# Recognition of a Sporosarcina acetyltransferase by a minibinder

The target, a GNAT family acetyltransferase from Sporosarcina, or possibly one domain of it: MEELTVETGYSVGLFKFGMKEEEVEHINKIYIEKYNRYENTFSFEYDEEGRVIYIHLIVYDLKNRFHCNFKGIDVINTKAQKLITHFDAISPYIRNSDASVGCMYEFPKLGITFWRGDVCTEEDLEADWFKELHPEIQEDTKKFLYFETVKFHKDLM

The starting binder, 67 residues long: RLRPRFISVRFEFENGIAFLVLFDDDVDDDDIVESLIASGFIDDEEAPEMREYLARRREVRALRRAQ

Co-folded model of the target and the binder:
Amino acid sequence: MEELTVETGYSVGLFKFGMKEEEVEHINKIYIEKYNRYENTFSFEYDEEGRVIYIHLIVYDLKNRFHCNFKGIDVINTKAQKLITHFDAISPYIRNSDASVGCMYEFPKLGITFWRGDVCTEEDLEADWFKELHPEIQEDTKKFLYFETVKFHKDLM
Amino acid sequence: RLRPRFISVRFEFENGIAFLVLFDDDVDDDDIVESLIASGFIDDEEAPEMREYLARRREVRALRRAQ
């Protein structure tokens, strides 16, 4: 598998915070050409001067092709429960309703936000209500054992 | 009472392009489907299957929350 190394506050793989859209498009084309099938895998937010301040990874498209090394752990191929337990021990996530639901965890001092649109836990997999679901629905639900996006921040809080 | 703020729908196309489309949780499923058709993510023939998928997603959420 290929590797995306994160340098907190500075870079994610070949992308760097502070790049303009034109520079980002160039780098994105390098990734697309090298891997042919990974378009729209990366998403970006820009400041008022058109410079990158957030880099988003679409986890699903990367899982089979990349490791994303953030502070020594693979943040795209590791289950959500393990990631949150690990990182919360280092620096606390914001305790709000989105985190209580299990959908979004913001780590301001680490410069990373994890998100998923639905929640599945390992405990869910052993529950009768889950086992009684149609097998196709079980497989779809298991996708939510992992986060769907990981966002890296330029500015740490 | 606490629930996800969004429902997400993922699309993968043969050319390797993928989209993750978000809707507020309180948007009616019929409106979600109409929006997906208008945006070109699905056609009218795919609408019944998408409605069923969304209903199943919401059923799973309800079952999980009841635990």

The site combines aromatic side chains (Tyr60, Trp115, Trp129, Phe144) with acidic ones (Asp98, Asp118, Asp124, Asp140, Glu148). The binder meets it with an N-terminal loop, two strands and its second helix. All structures and binding effects described here are computed, not measured. Each design is compared with the template, the best design up to that point, from which it is made.

## The strands and the helix tip

Per the model, E12D/L20E/Q67N probably impairs recognition of the target. Binder Leu20 lies against target Glu148; its glutamate replacement reaches target Trp115 but brings two negative charges together, a plausible penalty. The binder's Ser8 loses its hydrogen bond to Glu148, and its shortened Asp12 no longer rests on target Tyr60. Asn67 preserves the contact with target Trp129.

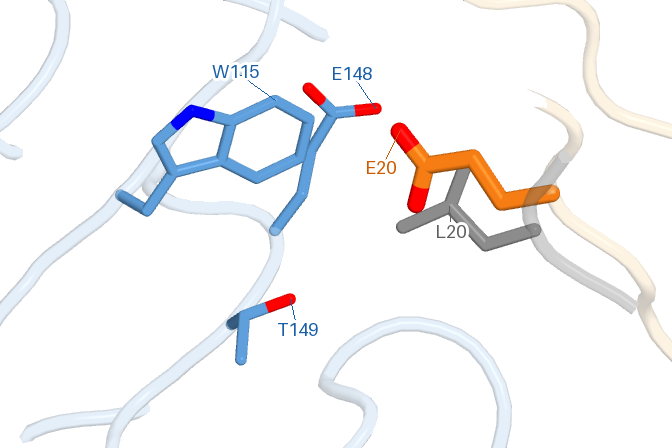
L20E beside target Trp115, Glu148 and Thr149, with the old side chain gray, the new one orange and target residues blue. Throughout, dashed lines are the polar contacts of just the one model drawn; a bond that most other predictions lack is treated as absent in the text.

Here P4T/A18Y/R64M is examined. Predicted binding is diminished, and the binder shifts. In helix 2, Arg64 lies against target Val119 and Trp129 and forms a salt bridge with Asp124; uncharged methionine retains only Trp129. Binder Thr4 gives up proline's contacts with target Val101 and Cys103, and Tyr18 finds no steady partner. Either loss could contribute. The starting binder remains the template.

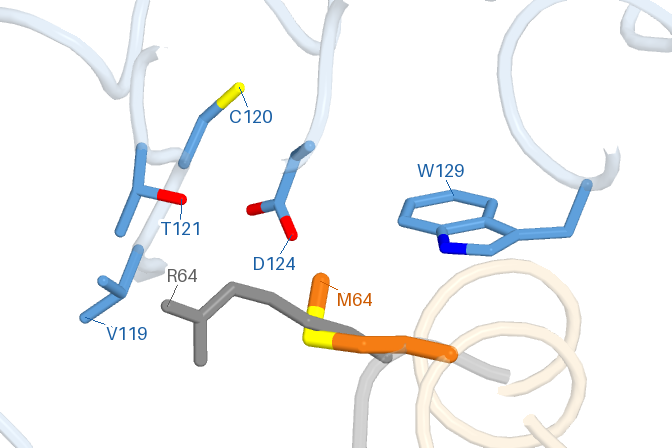
R64M with target Val119, Thr121, Asp124 and Trp129.

With I17Q/L22I/L63K introduced, the computed affinity rises, and this design becomes the template. Binder Gln17 only grazes the target, as isoleucine does. Ile22 still meets target Trp115, and Lys63 still meets Trp129, presumably through its methylene chain. The gains lie elsewhere: binder Leu2 settles on target Ser97 and Val101, and Arg10 on Glu148. The contacts do not reveal which substitution helps.

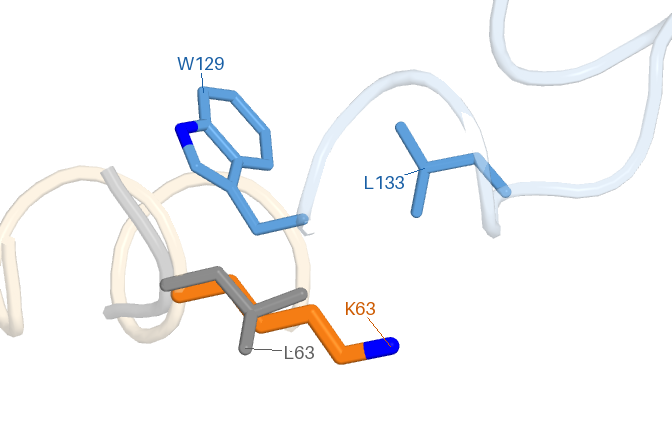
L63K with target Trp129 and Leu133.

## The N-terminal loop and its partners

R5N/S8L/Q67I makes predicted binding much weaker. Two polar links disappear: the salt bridge from binder Arg5 to target Asp98, and the hydrogen bond from binder Ser8 to target Glu148. Leu8 and Ile67 still touch target Trp115 and Trp129, respectively. The pose shifts and the binder's loop moves from target Val101 toward Trp115, suggesting that the polar links help hold it in register.

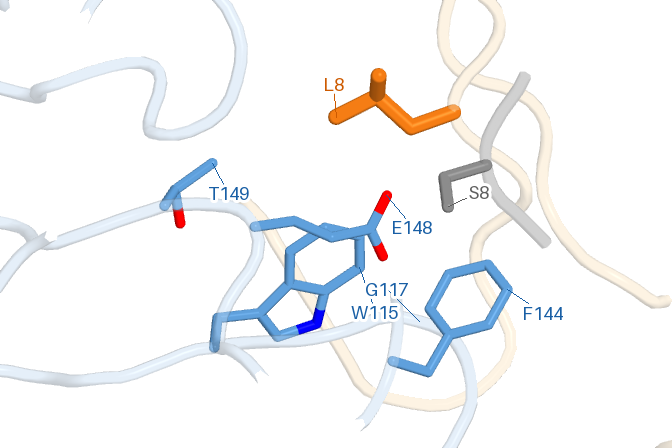
S8L with target Trp115, Phe144 and Glu148.

According to the model, P4Y/A18N/V60I probably weakens recognition. Binder Tyr4 and Ile60 keep their predecessors' partners, while Asn18, on strand 2, adds hydrogen bonds to target Asn40 and Asp61. Against this, binder Glu12 loses a hydrogen bond to target Tyr60, and Arg10 no longer packs against Glu148. The contacts give no clear explanation, but added hydrogen bonds evidently need not improve a design.

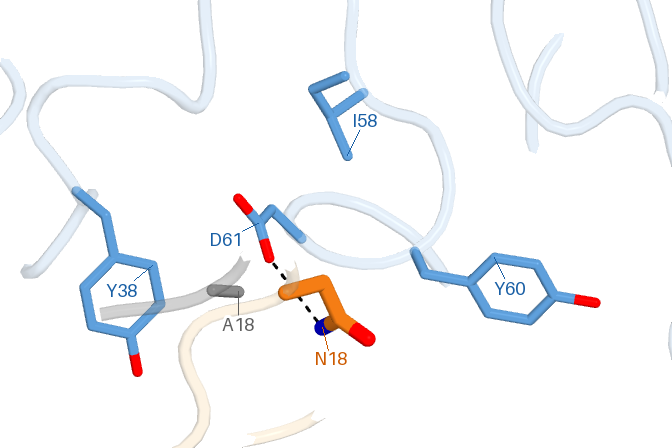
A18N with target Tyr38, Tyr60 and Asp61.

The next design carries R5M/K63R, and its predicted binding is greatly diminished. Binder Met5 touches target Asp98 but cannot form arginine's salt bridge. Arg63 keeps the positive charge of lysine but moves from target Trp129 to Leu133. Both replacements of binder Arg5 accompany large declines, which implicates the ion pair, although the lost tryptophan contact may also count.

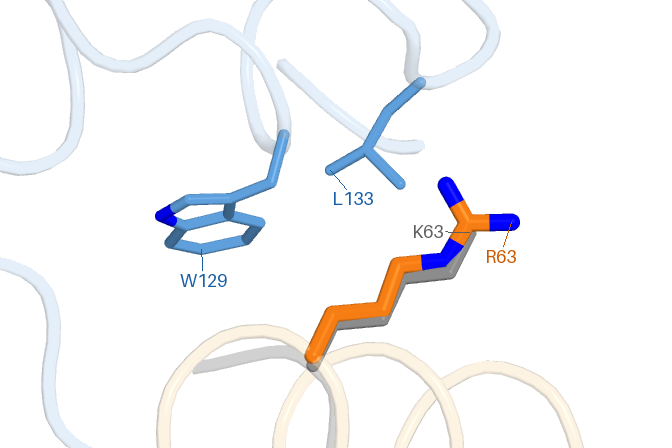
K63R with target Trp129 and Leu133.

## Helix 2, the Asp118 loop and strand 1

With N15D/R57N/R61K introduced, the computed affinity falls sharply, and no reliable binding arrangement emerges. In the template, binder Asn15 is peripheral, whereas Arg57 and Arg61 both pair with target Asp118. Arg57 also lies on target Phe144, and Arg61 donates a hydrogen bond to the backbone of Gly117. Asparagine lacks the charge and lysine the forked guanidinium group, so this network is the likely casualty.

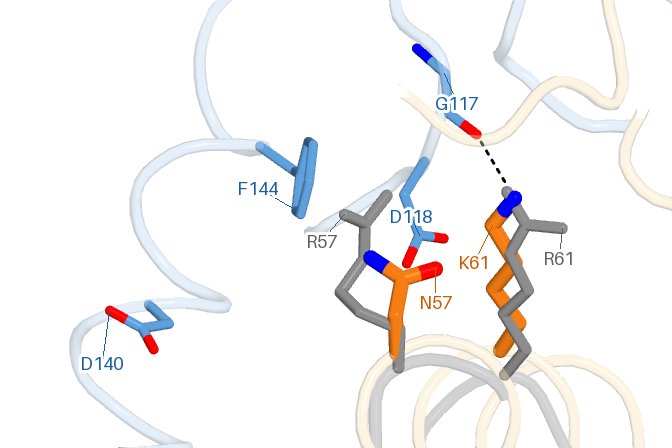
R57N/R61K with target Gly117, Asp118, Asp140 and Phe144.

F6V/S8N/R61T makes binding far weaker in the model. On strand 1, Val6 still touches target Trp115, and Asn8 keeps the hydrogen bond to Glu148 while leaving Trp115. Binder Thr61 hydrogen-bonds to target Asp118, but the salt bridge and the Gly117 bond are gone. The N-terminal loop also releases target Val101. A neutral hydrogen bond may be a poor substitute for the ion pair.

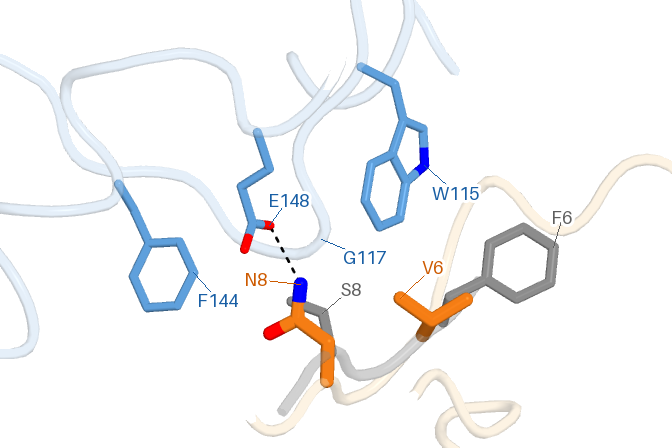
F6V/S8N with target Trp115, Gly117 and Glu148.

Per the model, E12F/Q17K/Y53N probably impairs recognition severely. Binder Phe12 exchanges a hydrogen bond to target Tyr60 for contact with Ile58, and Lys17 has no steady partner. Binder Tyr53 both packs against and hydrogen-bonds to target Asp140; asparagine, perhaps too short, does neither. In the shifted pose, binder Arg57 engages Asp140 instead, and the N-terminal loop leaves target Ser97 and Val101.

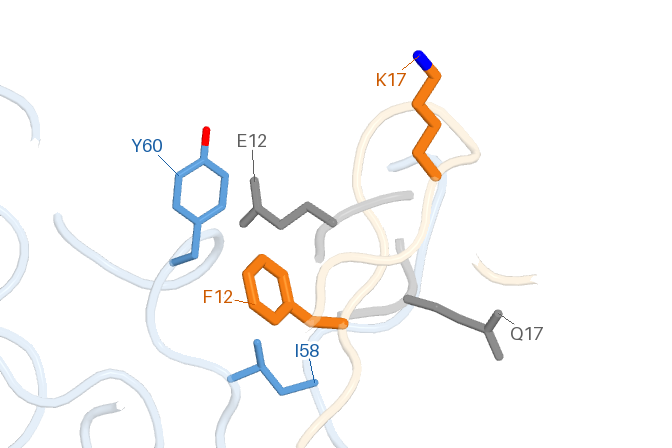
E12F/Q17K with target Ile58 and Tyr60, the old binder superimposed on the new pose.

Here P4L/E12H is examined. Binding is predicted to decline. Binder Leu4 loses proline's seat on target Val101 and Cys103, and His12 loses the bond to target Tyr60. The pose shifts, bringing binder Arg57 to target Asp140 and Thr141 but breaking the Ser8 bond to Glu148. Proline's ring may shape the loop in a way that threonine, tyrosine and leucine do not.

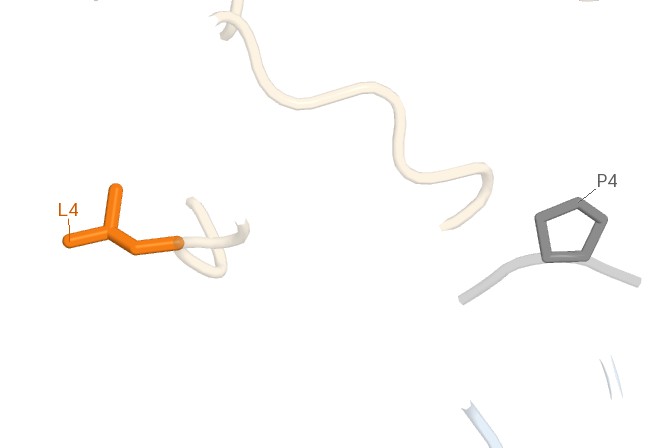
P4L, with the old binder superimposed on the new pose and no target residue near enough to draw.

With R61H/K63Y introduced, the modelled affinity falls steeply. Binder Tyr63 maintains contact with target Trp129. His61, shorter than arginine and mostly uncharged, behaves like threonine: it hydrogen-bonds to target Asp118 without the salt bridge or the Gly117 bond. The binder's N-terminal loop also sheds contacts. The repeated pattern points toward position 61, without excluding a cost from the tyrosine.

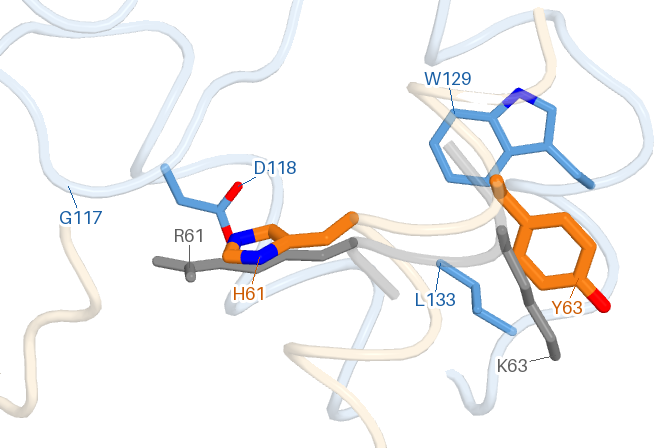
R61H/K63Y with target Gly117, Asp118, Trp129 and Leu133.

R3H/R57A/K63P makes predicted binding much weaker, leaving the model unable to place the binder with confidence. In the template, Arg3 only brushes target Val101. Alanine at binder position 57 cannot supply arginine's charge for target Asp118 or its reach to Phe144. Proline at 63 lacks a backbone amide hydrogen and may distort the helix where it meets target Trp129.

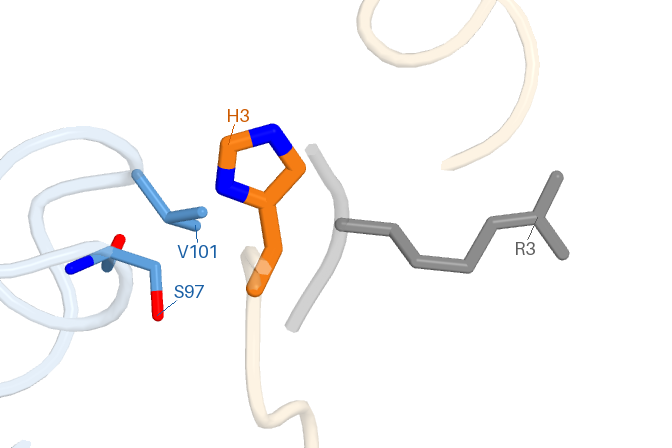
R3H with target Ser97 and Val101, the variant superimposed on the template's pose.

By the model's estimate, E12Q/R57P/V60T greatly impairs recognition, again without a dependable pose. Pro57 removes the binder arginine that pairs with target Asp118 and puts a helix breaker in its place. Thr60 brings a hydroxyl to where binder valine meets nonpolar target Trp129 and Leu133, and Gln12 neutralizes the partner of target Tyr60. Losing Arg57 is common to all three designs that cannot be placed, which suggests an anchoring role.

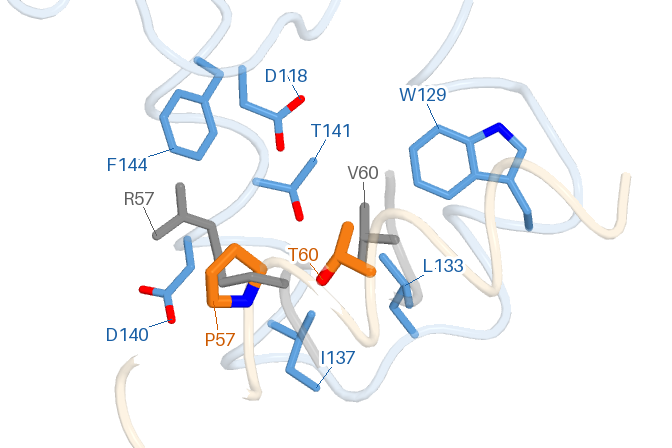
R57P/V60T with target Asp118, Trp129, Leu133 and Phe144.

## The strands around Glu148

Here L2A/R10K is examined. Predicted binding is enhanced, and this design becomes the template. Binder Ala2 only skims target Ser97 and Val101, on which leucine rests. Binder Arg10 pairs with target Glu148 but also approaches the like charge of Lys143; Lys10 leaves both and keeps Tyr60. Binder Glu12 loses its bond to Tyr60, while Asn15 and Gln17 gain hydrogen bonds to target Tyr38 and Asn40. Relieved repulsion and this newly engaged edge may outweigh the losses, though neither substitution is tested alone.

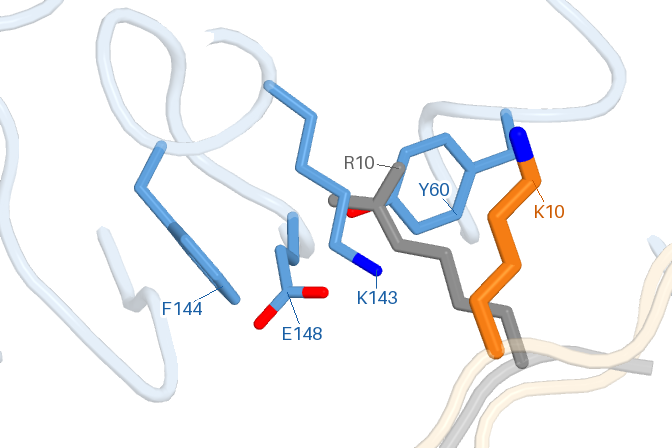
R10K with target Tyr60, Lys143, Phe144 and Glu148.

With A2E/L20T introduced, the computed affinity drops markedly. Binder Glu2 gains contact with target Ser97 and a hydrogen bond to Ser100. On strand 2, however, the smaller Thr20 scarcely reaches target Glu148, and binder Gln17 and Ala18 lose hydrogen bonds to target Asn40 and Asp61. Leucine's nonpolar bulk may help seat this strand.

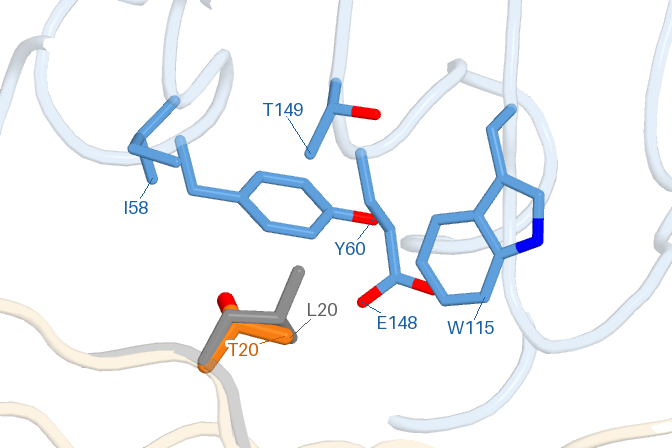
L20T with target Ile58, Trp115 and Glu148.

F19Y/I22F/Y53R makes predicted binding far weaker. Binder Tyr19 only grazes target Asn40, against which phenylalanine packs. Phe22 keeps target Trp115, but binder Phe6 loses it, perhaps through crowding. Despite its complementary charge, binder Arg53 makes no steady contact with target Asp140, and tyrosine's hydrogen bonds to Asp140 and Lys143 vanish. Binder Lys10 gains a salt bridge to target Glu148, apparently too little to compensate.

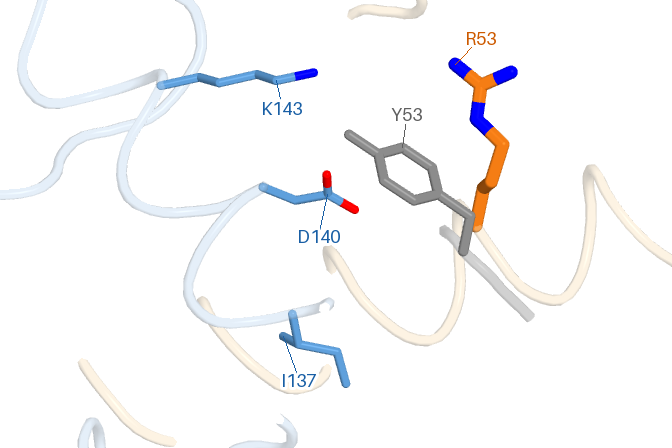
Y53R with target Ile137, Asp140 and Lys143.

Per the model, L20N/R61P probably impairs recognition substantially. Binder Asn20 trades packing against target Glu148 for a hydrogen bond. Pro61 abandons target Gly117 and Asp118 and may bend helix 2. Farther away, binder Pro4 leaves target Val101 and Cys103, and Arg5 loses Asp98. Earlier declines involve both substituted positions, so either could be responsible.

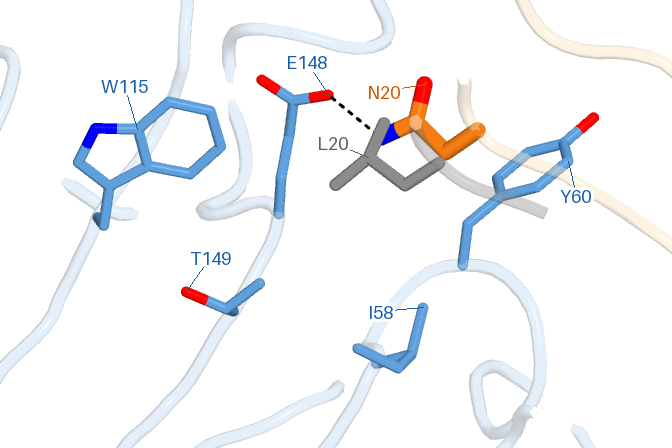
L20N with target Ile58, Trp115 and Glu148.

## The interface as a whole

The best design carries L2A/R10K/I17Q/L22I/L63K. Its interface is modelled with confidence, and its predicted binding is far stronger than that of the starting binder.

Its sequence: RARPRFISVKFEFENGQAFLVIFDDDVDDDDIVESLIASGFIDDEEAPEMREYLARRREVRAKRRAQ

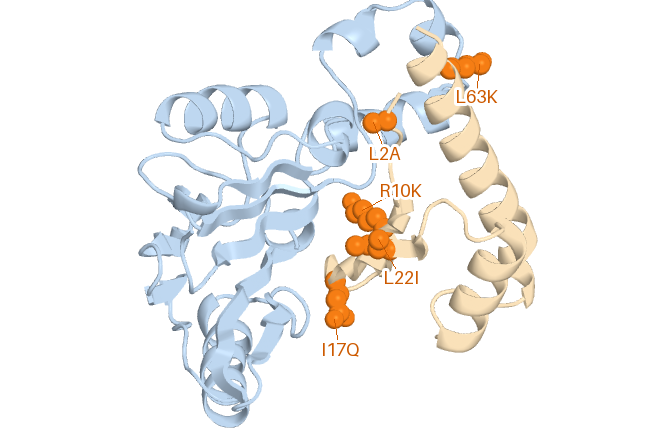
The final complex, target pale blue and binder pale orange, with side chains that differ from the start as orange spheres.

Because substitutions always come in groups, preferences at single positions are inferences. The predictions most consistently favor arginine at binder positions 57 and 61. Both pair with target Asp118, with Arg57 also reaching Asp140 and Thr141, and Arg61 the Gly117 backbone. They also favor Arg5 opposite target Asp98, Arg64 opposite Asp124, and Tyr53 bridging Asp140 and Lys143.

For packing, they favor binder Pro4 on target Val101 and Cys103, Phe6 and Ile22 on Trp115, and Val60 and Lys63 on Trp129. Target Glu148 appears best served by a small hydrogen-bonding side chain at binder position 8 and leucine at 20. Binder Lys10 rests on target Tyr60, and the segment from Asn15 to Phe19 engages target Tyr38, Asn40 and Asp61.

The predictions disfavor proline within helix 2, acidic or small polar side chains at binder position 20, and any replacement tried for the four salt-bridging arginines, even where the new side chain still touches the target.